The target is the damage-inducible protein DinB from Chloroflexota bacteria. The site on it combines a helical surface bearing histidines and hydrophobic side chains, strands with aromatic and acidic residues, and several loops.

Target sequence: MKPTDTLTTLFSHNLWANLRLLERCVVLSSKQLDATIAGTYGSIRDTLQHIVTGEQLYFSLISTGQRYDRPEDAPPMKLAEMMESLRTTGAGLIEWAPKVQADDTFQDDWDGTLLDVPKTIILTQAINHATEHRAQIMAILTQLGIQPPELDGWTYFAEQER

The starting design, an 82-residue minibinder: STMTPQEQAESALRRLQRTLRRVVREGNGERPAERFKAAQVRAMLDAVARLVDAGRYREAIALAEDAGRELLILHLFVNYGS

Co-folded model of the target and the binder:
Amino acid sequence: MKPTDTLTTLFSHNLWANLRLLERCVVLSSKQLDATIAGTYGSIRDTLQHIVTGEQLYFSLISTGQRYDRPEDAPPMKLAEMMESLRTTGAGLIEWAPKVQADDTFQDDWDGTLLDVPKTIILTQAINHATEHRAQIMAILTQLGIQPPELDGWTYFAEQER
Amino acid sequence: STMTPQEQAESALRRLQRTLRRVVREGNGERPAERFKAAQVRAMLDAVARLVDAGRYREAIALAEDAGRELLILHLFVNYGS
Repeated sequence: MKPTDTLTTLFSHNLWANLRLLERCVVLSSKQLDATIAGTYGSIRDTLQHIVTGEQLYFSLISTGQRYDRPEDAPPMKLAEMMESLRTTGAGLIEWAPKVQADDTFQDDWDGTLLDVPKTIILTQAINHATEHRAQIMAILTQLGIQPPELDGWTYFAEQER
Repeated sequence: STMTPQEQAESALRRLQRTLRRVVREGNGERPAERFKAAQVRAMLDAVARLVDAGRYREAIALAEDAGRELLILHLFVNYGS
């Protein structure tokens, strides 16, 4: 693996981890995809959708400064559609994250008062949000007796060396 | 400001109650993080109301400010994901 900047590495790992988890999940039955445990976001299926939808929002905020909200009446995504969406937003975040400057902001309307929110918080949220929810899915897989994929930085490093 | 402490406390309470209703309506009440934070803010606003009823207006204002900060967190959860 060739050296690169921290943000490119973080978001390249994020895309790899999301796709690796999706690859494991595409072979699950509907019953397994609908499984959940207490203390998690929801089912594996709902949590995967939540990762995808969140990344669509975060990429839009980073690249354009504008929200993108998936319509509430949009049909549920199939897992293959989730993977395709993540390839697009993941590649987008890899390209755009290193371009974010420390003083870049977007504006939030908090009850009639405009807040300047640093884009660096969205970069932070994008990594933490996906990491937390992937861990919840891995816990559900463990409860089902299914070995979760390895999604850590060392496995990522080793796979890039191949 | 020309507002008395009583008017200030009552106005803050009404505004925060209205904002909480709006934020809860915008959110997803099935998510534990949103449900927990919303319940926390409701409890704080109930306490503000009790302070107002007791004539303890400066304490009500201070607690309303704390409730406002917690409500901002809920707003961010709802609008930018958690």

All structures and outcomes here are computed by modelling the complex, and none is measured.

At the start, the binder's third helix and its short tail lie along the target's Asp108, Trp110 and the neighbouring helices. Its first helix reaches the target's Trp110 and Asp111, and a loop meets Tyr41. Each variant is made from the baseline, meaning the best design so far, and is compared with it.

The first substitution is leucine 71 to tyrosine, in the third helix, where the leucine rests on the target's Trp110. Next to the baseline, this variant is predicted to bind worse. The tyrosine still meets Trp110 but finds no new partner, and the binder's Arg15 loses its salt bridge to the target's Asp111. The larger ring may fit less comfortably, though the contacts do not settle the cause. Leu71 stays.

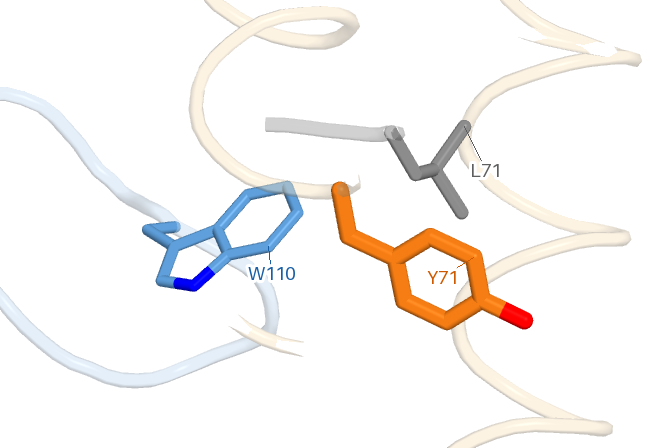
Leucine 71 to tyrosine beside the target's Trp110, with the old side chain in gray, the new one in orange and target residues in blue. Throughout, dashed lines are the polar contacts of just the one model drawn; some don't hold up in repeat predictions, and the text doesn't count them.

Tyrosine 80 to lysine changes the end of the same helix. The tyrosine lies against the target's Leu61, Phe106 and Asp108, and hydrogen bonds to Asp108 and, through backbone, to Tyr58. Under this substitution, predicted affinity falls steeply. The complex can no longer be modelled with confidence, so the lysine's contacts are unknown. A flexible, charged chain is probably a poor replacement for a ring that both covers hydrophobic surface and offers a hydroxyl. Tyr80 is kept.

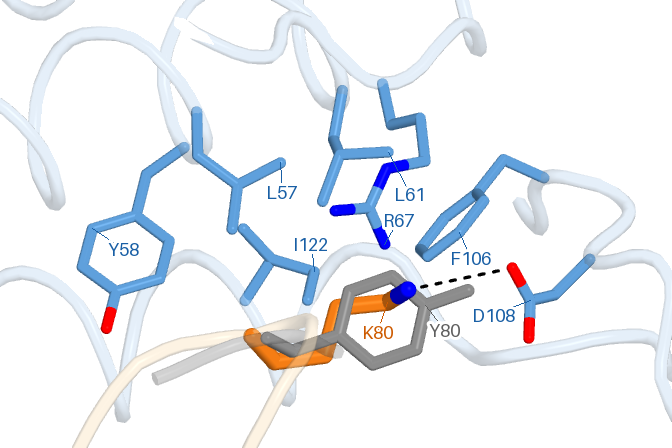
Tyrosine 80 to lysine, among target residues including Tyr58, Leu61, Phe106 and Asp108.

Two third-helix substitutions come together: leucine 72 to arginine and leucine 76 to methionine. Leu72 sits against the target's Trp110 and Leu115, while Leu76 has no consistent partner. My read on the prediction is a probable gain in affinity. Arg72 keeps that packing and adds a salt bridge to the target's Asp108, which Met76 just grazes. Elsewhere, the binder's Arg31 gains a hydrogen bond to the target's Tyr41. Arginine plausibly suits a spot with both aromatic and acidic neighbours, but neither substitution can take the credit alone. Both enter the baseline.

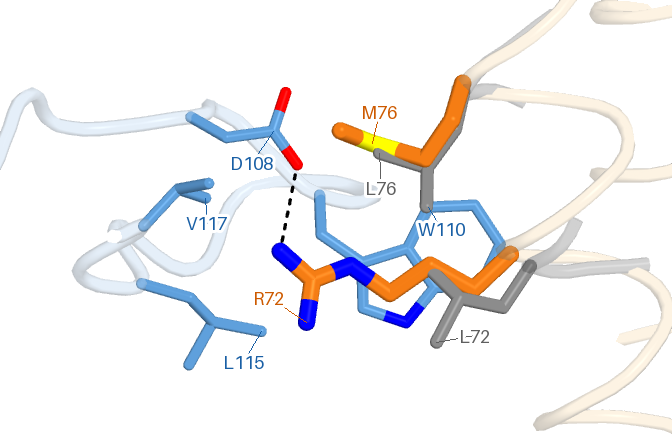
Leucine 72 to arginine and leucine 76 to methionine, with the target's Asp108, Trp110, Leu115 and Val117.

Asparagine 79 to leucine alters a third-helix residue that makes a backbone hydrogen bond with the target's Arg67. Compared with the baseline, the variant is expected to bind less well. The hydrogen bond survives, and both Leu79 and the binder's Tyr80 now pack against Arg67. These added contacts do not explain the loss, although a polar side chain may simply be better suited to the vicinity of a charged residue. Asn79 remains.

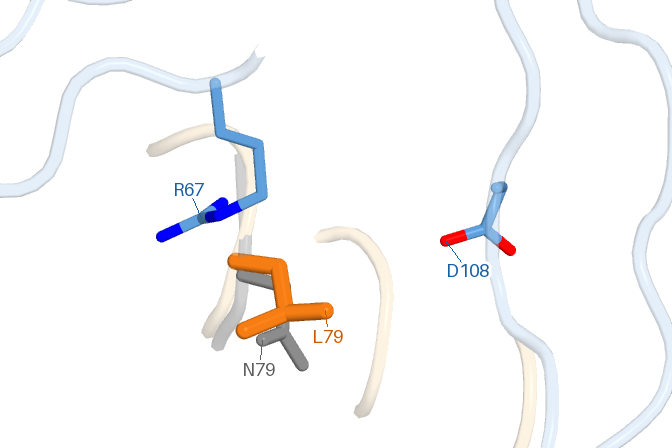
Asparagine 79 to leucine, near the target's Arg67 and Asp108.

Arginine 72 to glutamine is paired with glycine 81 to histidine. Arg72 contacts the target's Asp108, Trp110 and Leu115, and Gly81, in the tail, makes a backbone hydrogen bond to Gln125. With this pair, computed affinity hardly moves. Gln72 retains only the Trp110 contact, while His81 keeps the backbone bond and settles against the target's His50, Gly54, Leu57 and His129. A loss and a gain could be cancelling, or both changes could be nearly neutral. Neither is carried forward.

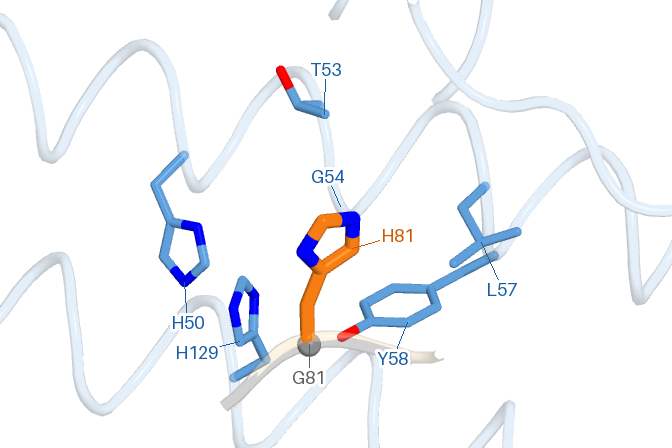
Glycine 81 to histidine, with target residues including His50, Gly54, Leu57 and His129.

Arginine 31 to aspartate lies in the loop before the second helix, where the arginine packs against the target's Tyr41 and hydrogen bonds to it. Here the prediction suggests a likely gain in affinity. Asp31 still rests on Tyr41 but lacks the hydrogen bond, so the contacts offer no explanation. One possibility is that it steadies the binder itself, since aspartate often caps the start of a helix. Asp31 joins the baseline.

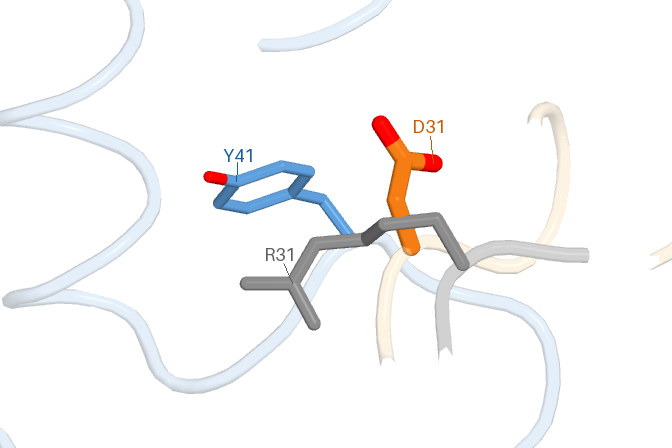
Arginine 31 to aspartate, beside the target's Tyr41.

Arginine 15 to alanine shortens a first-helix side chain that, in the current baseline, only brushes the target's Asp111. Set beside the baseline, the variant is predicted to bind about equally well. Alanine makes no lasting contact with the target, which suggests that the arginine contributes little. The baseline keeps Arg15.

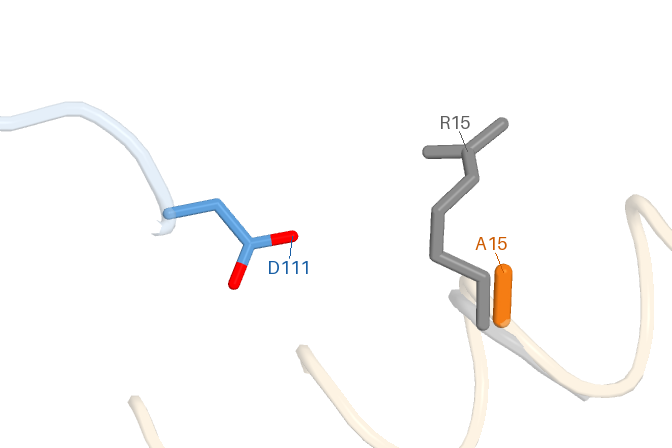
Arginine 15 to alanine, with the target's Asp111.

Glycine 81 to alanine adds a methyl group to the tail residue whose backbone bonds to the target's Gln125. Under this change, modelled affinity stays about level. Ala81 preserves that bond, adds a backbone hydrogen bond to the target's Tyr58 and touches His129. Taken with the histidine variant, this suggests that there is room for a side chain here but no clear reward for one. Gly81 stays.

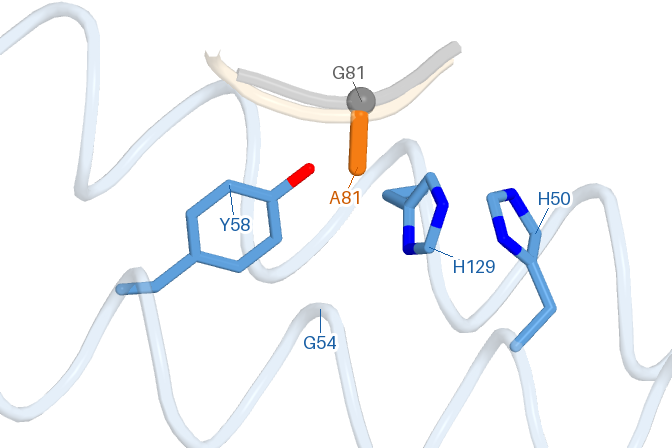
Glycine 81 to alanine, with the target's His50, Gly54, Tyr58 and His129.

Arginine 72 to tyrosine replaces the side chain that forms a salt bridge with the target's Asp108 and lies on Trp110 and Leu115. I read the prediction as probably no real difference in affinity. Tyr72 packs against Trp110 and Leu115 without the salt bridge. That bridge therefore seems dispensable, at least when another sizeable side chain covers the surface, which is a reason not to attribute the earlier gain to charge alone. Arg72 is retained.

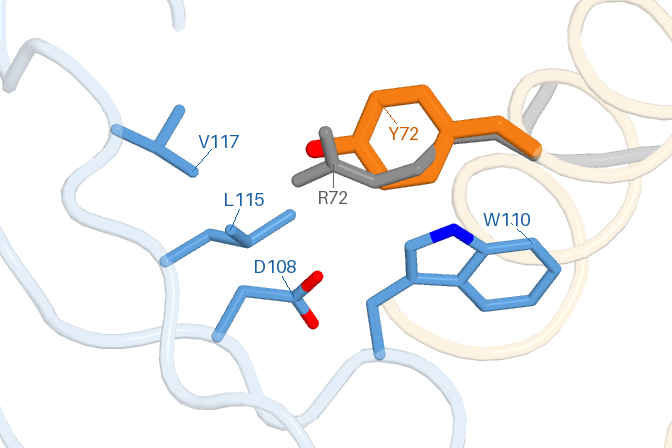
Arginine 72 to tyrosine, with the target's Asp108, Trp110, Leu115 and Val117.

Histidine 75 to isoleucine sits one helical turn further along. The histidine hydrogen bonds to the target's Asp108 and fits against both that residue and Trp110. Relative to the baseline, this variant is predicted to bind far worse, and no reliable arrangement of the complex emerges. The likely reason is that histidine offers a flat ring and a hydrogen bond donor together, whereas isoleucine has neither and could leave the aspartate covered without that partner. His75 is kept.

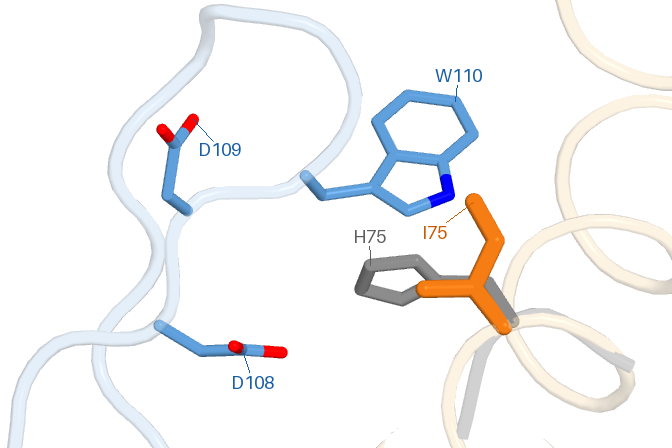
Histidine 75 to isoleucine, with the target's Asp108, Asp109 and Trp110.

Glutamate 30 to aspartate trims a loop residue that has only a glancing contact with the target's Tyr41. With this substitution, expected affinity is essentially unchanged. The shorter side chain has no regular contact with the target, but it keeps the charge, and there was apparently little to lose. Glu30 remains.

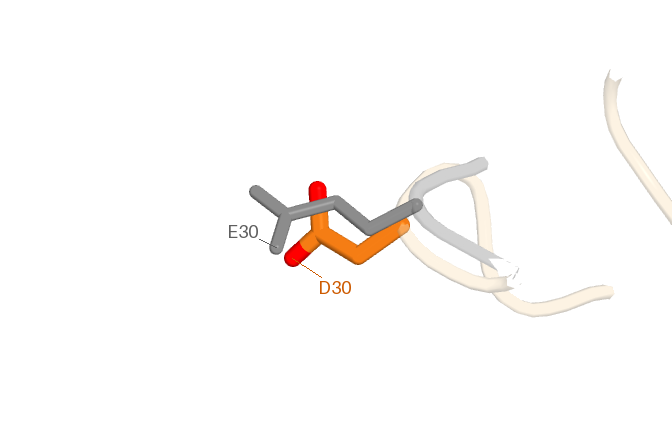
Glutamate 30 to aspartate, with no target residue close enough to be drawn.

Threonine 19 to leucine is in the first helix, where the threonine touches the target's Trp110 and hydrogen bonds to Asp111. My reading of the prediction is that affinity probably changes little. Leu19 gives up the hydrogen bond and packs against both residues. Extra nonpolar contact may roughly repay the lost polar one. Thr19 stays.

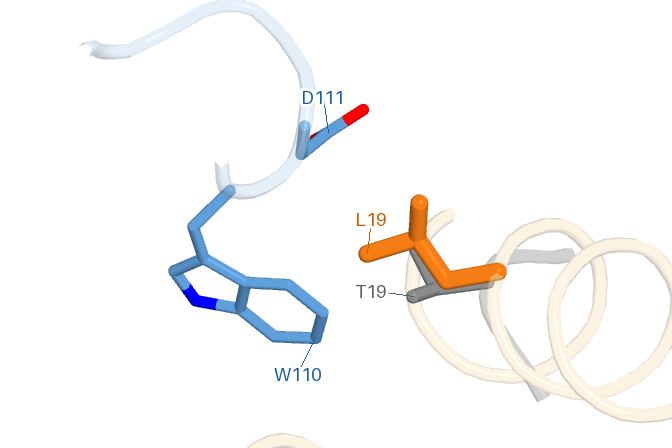
Threonine 19 to leucine, beside the target's Trp110 and Asp111.

Arginine 22 to valine, also in the first helix, replaces a residue that forms a salt bridge with the target's Asp111. Against the baseline, the variant is computed to bind about as well. Valine makes no persistent contact with the target. Salt bridges exposed to water often contribute little, and that may be the case here. The substitution is not adopted.

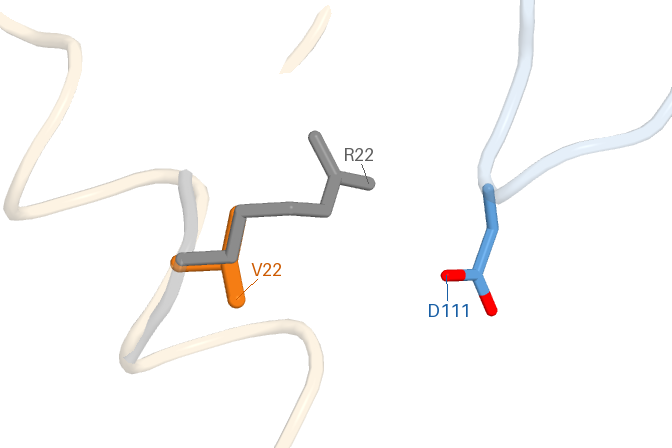
Arginine 22 to valine, with the target's Asp111.

Arginine 15 to glutamate reverses the charge of the residue that lightly touches the target's Asp111. Under the reversal, predicted affinity holds roughly steady. Glu15 brings a negative charge close to the aspartate, with no apparent penalty. Together with the alanine variant, this implies that position 15 is tolerant, and makes its lost salt bridge an unlikely cause of the result with tyrosine 71. Arg15 stays.

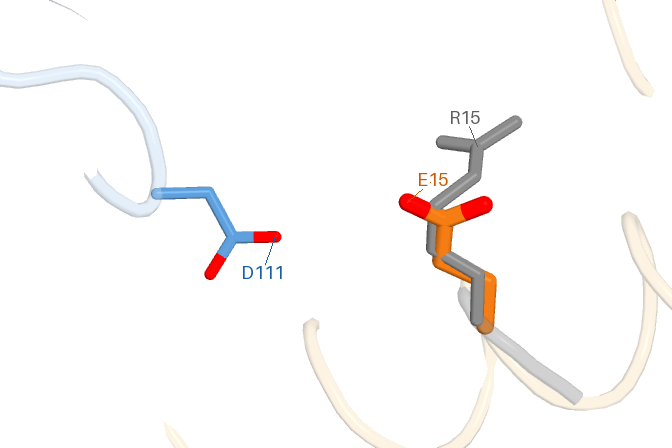
Arginine 15 to glutamate, with the target's Asp111.

Threonine 19 to isoleucine again replaces the side chain that rests on the target's Trp110 and hydrogen bonds to Asp111. My read on this prediction is that affinity probably rises. Ile19 packs against both residues, and the binder's Arg18 gains a salt bridge to Asp111. Leucine touches the same pair without benefit, so hydrophobicity alone is not the explanation. Isoleucine branches close to the backbone, as threonine does, and may preserve the fit while adding nonpolar surface. The new bridge may also help. Ile19 becomes part of the baseline.

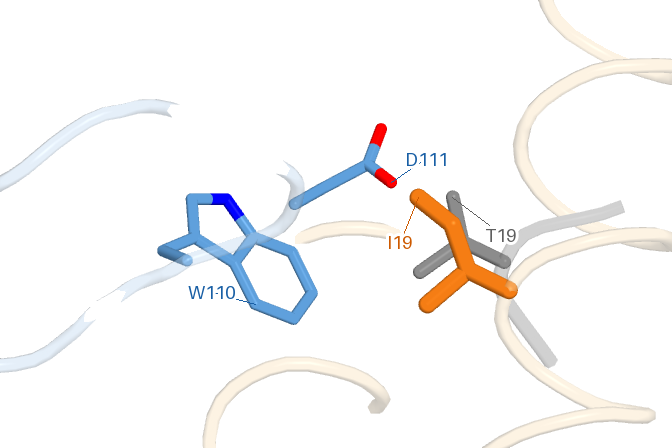
Threonine 19 to isoleucine, beside the target's Trp110 and Asp111.

Arginine 22 to serine changes a residue that now only skims the target's Asp111. Next to the baseline, the variant is expected to bind similarly. Serine has no stable partner on the target. As with valine, the result suggests that the interface does not depend on this position. Arg22 is left in place.

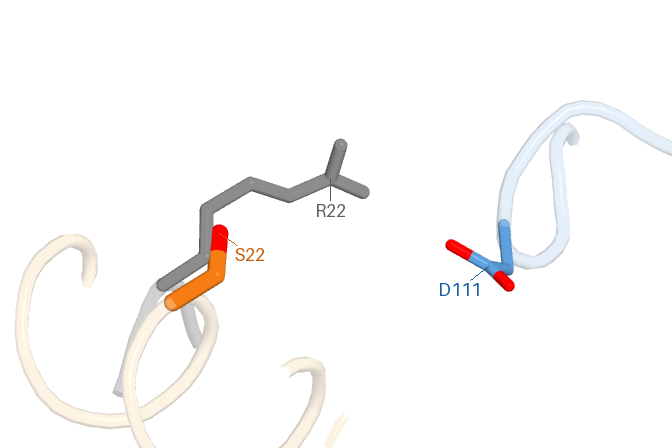
Arginine 22 to serine, with the target's Asp111.

Arginine 72 to valine comes with serine 82 to isoleucine. Arg72 pairs with the target's Asp108 and lies on Trp110, while Ser82, at the tip of the tail, makes a backbone hydrogen bond to His133. Under these substitutions, predicted affinity drops. Val72 still touches Trp110 but has no salt bridge, and Ile82 keeps the backbone bond. Since tyrosine 72 manages without the bridge, likelier causes are valine's short reach, its modest helix propensity, or a bulky hydrophobe at position 82. This variant cannot separate them, and neither change is kept.

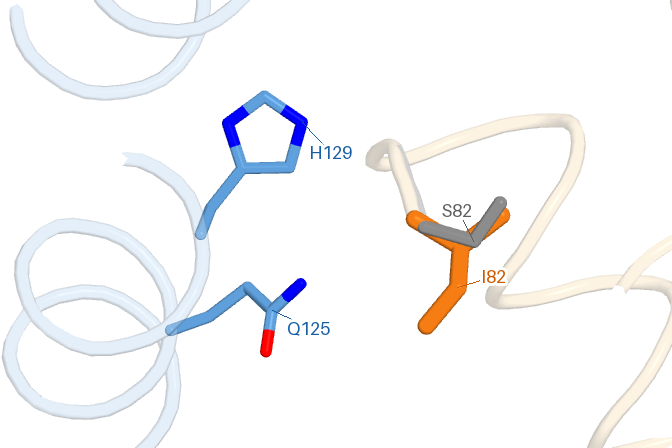
Serine 82 to isoleucine, near the target's Gln125 and His129.

The best design overall carries threonine 19 to isoleucine, arginine 31 to aspartate, leucine 72 to arginine and leucine 76 to methionine. It is predicted to bind far better than the starting design, and its interface is modelled with confidence.

Final sequence: STMTPQEQAESALRRLQRILRRVVREGNGEDPAERFKAAQVRAMLDAVARLVDAGRYREAIALAEDAGRELRILHMFVNYGS

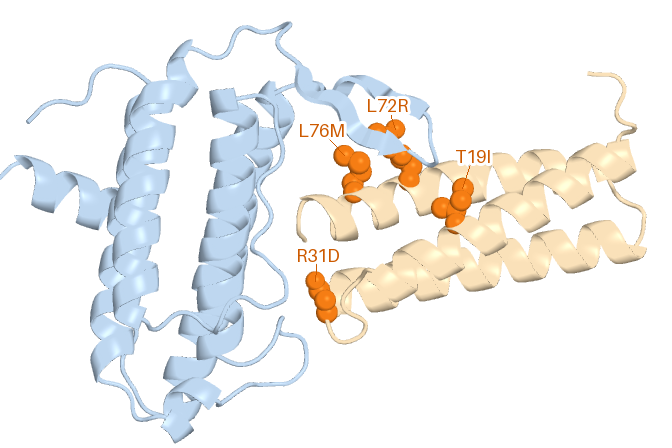
The whole final complex, with the target in pale blue, the binder in pale orange and the side chains that differ from the start as orange spheres.

Against this target, the predictions favor a binder anchored by His75 and Tyr80, rings that hydrogen bond to the target's Asp108. The histidine also meets the target's Trp110, and the tyrosine covers Leu57, Leu61 and Phe106. Around Trp110, the predictions favor leucine over tyrosine at binder position 71, isoleucine at 19, and a sizeable side chain such as arginine or tyrosine at 72, tested alongside Met76. Aspartate is preferred to arginine at 31, beside the target's Tyr41, and asparagine to leucine at 79. The tail holds the target's Gln125 and His133 through backbone hydrogen bonds, with no clear benefit from a side chain at 81, and positions 15, 22 and 30 tolerate the changes tried.

The predictions argue most strongly against isoleucine at 75 and lysine at 80, and also against combining valine at 72 with isoleucine at 82. They give little reason to tune the charges at 15 and 22 around the target's Asp111, or to assume that an added contact raises predicted affinity.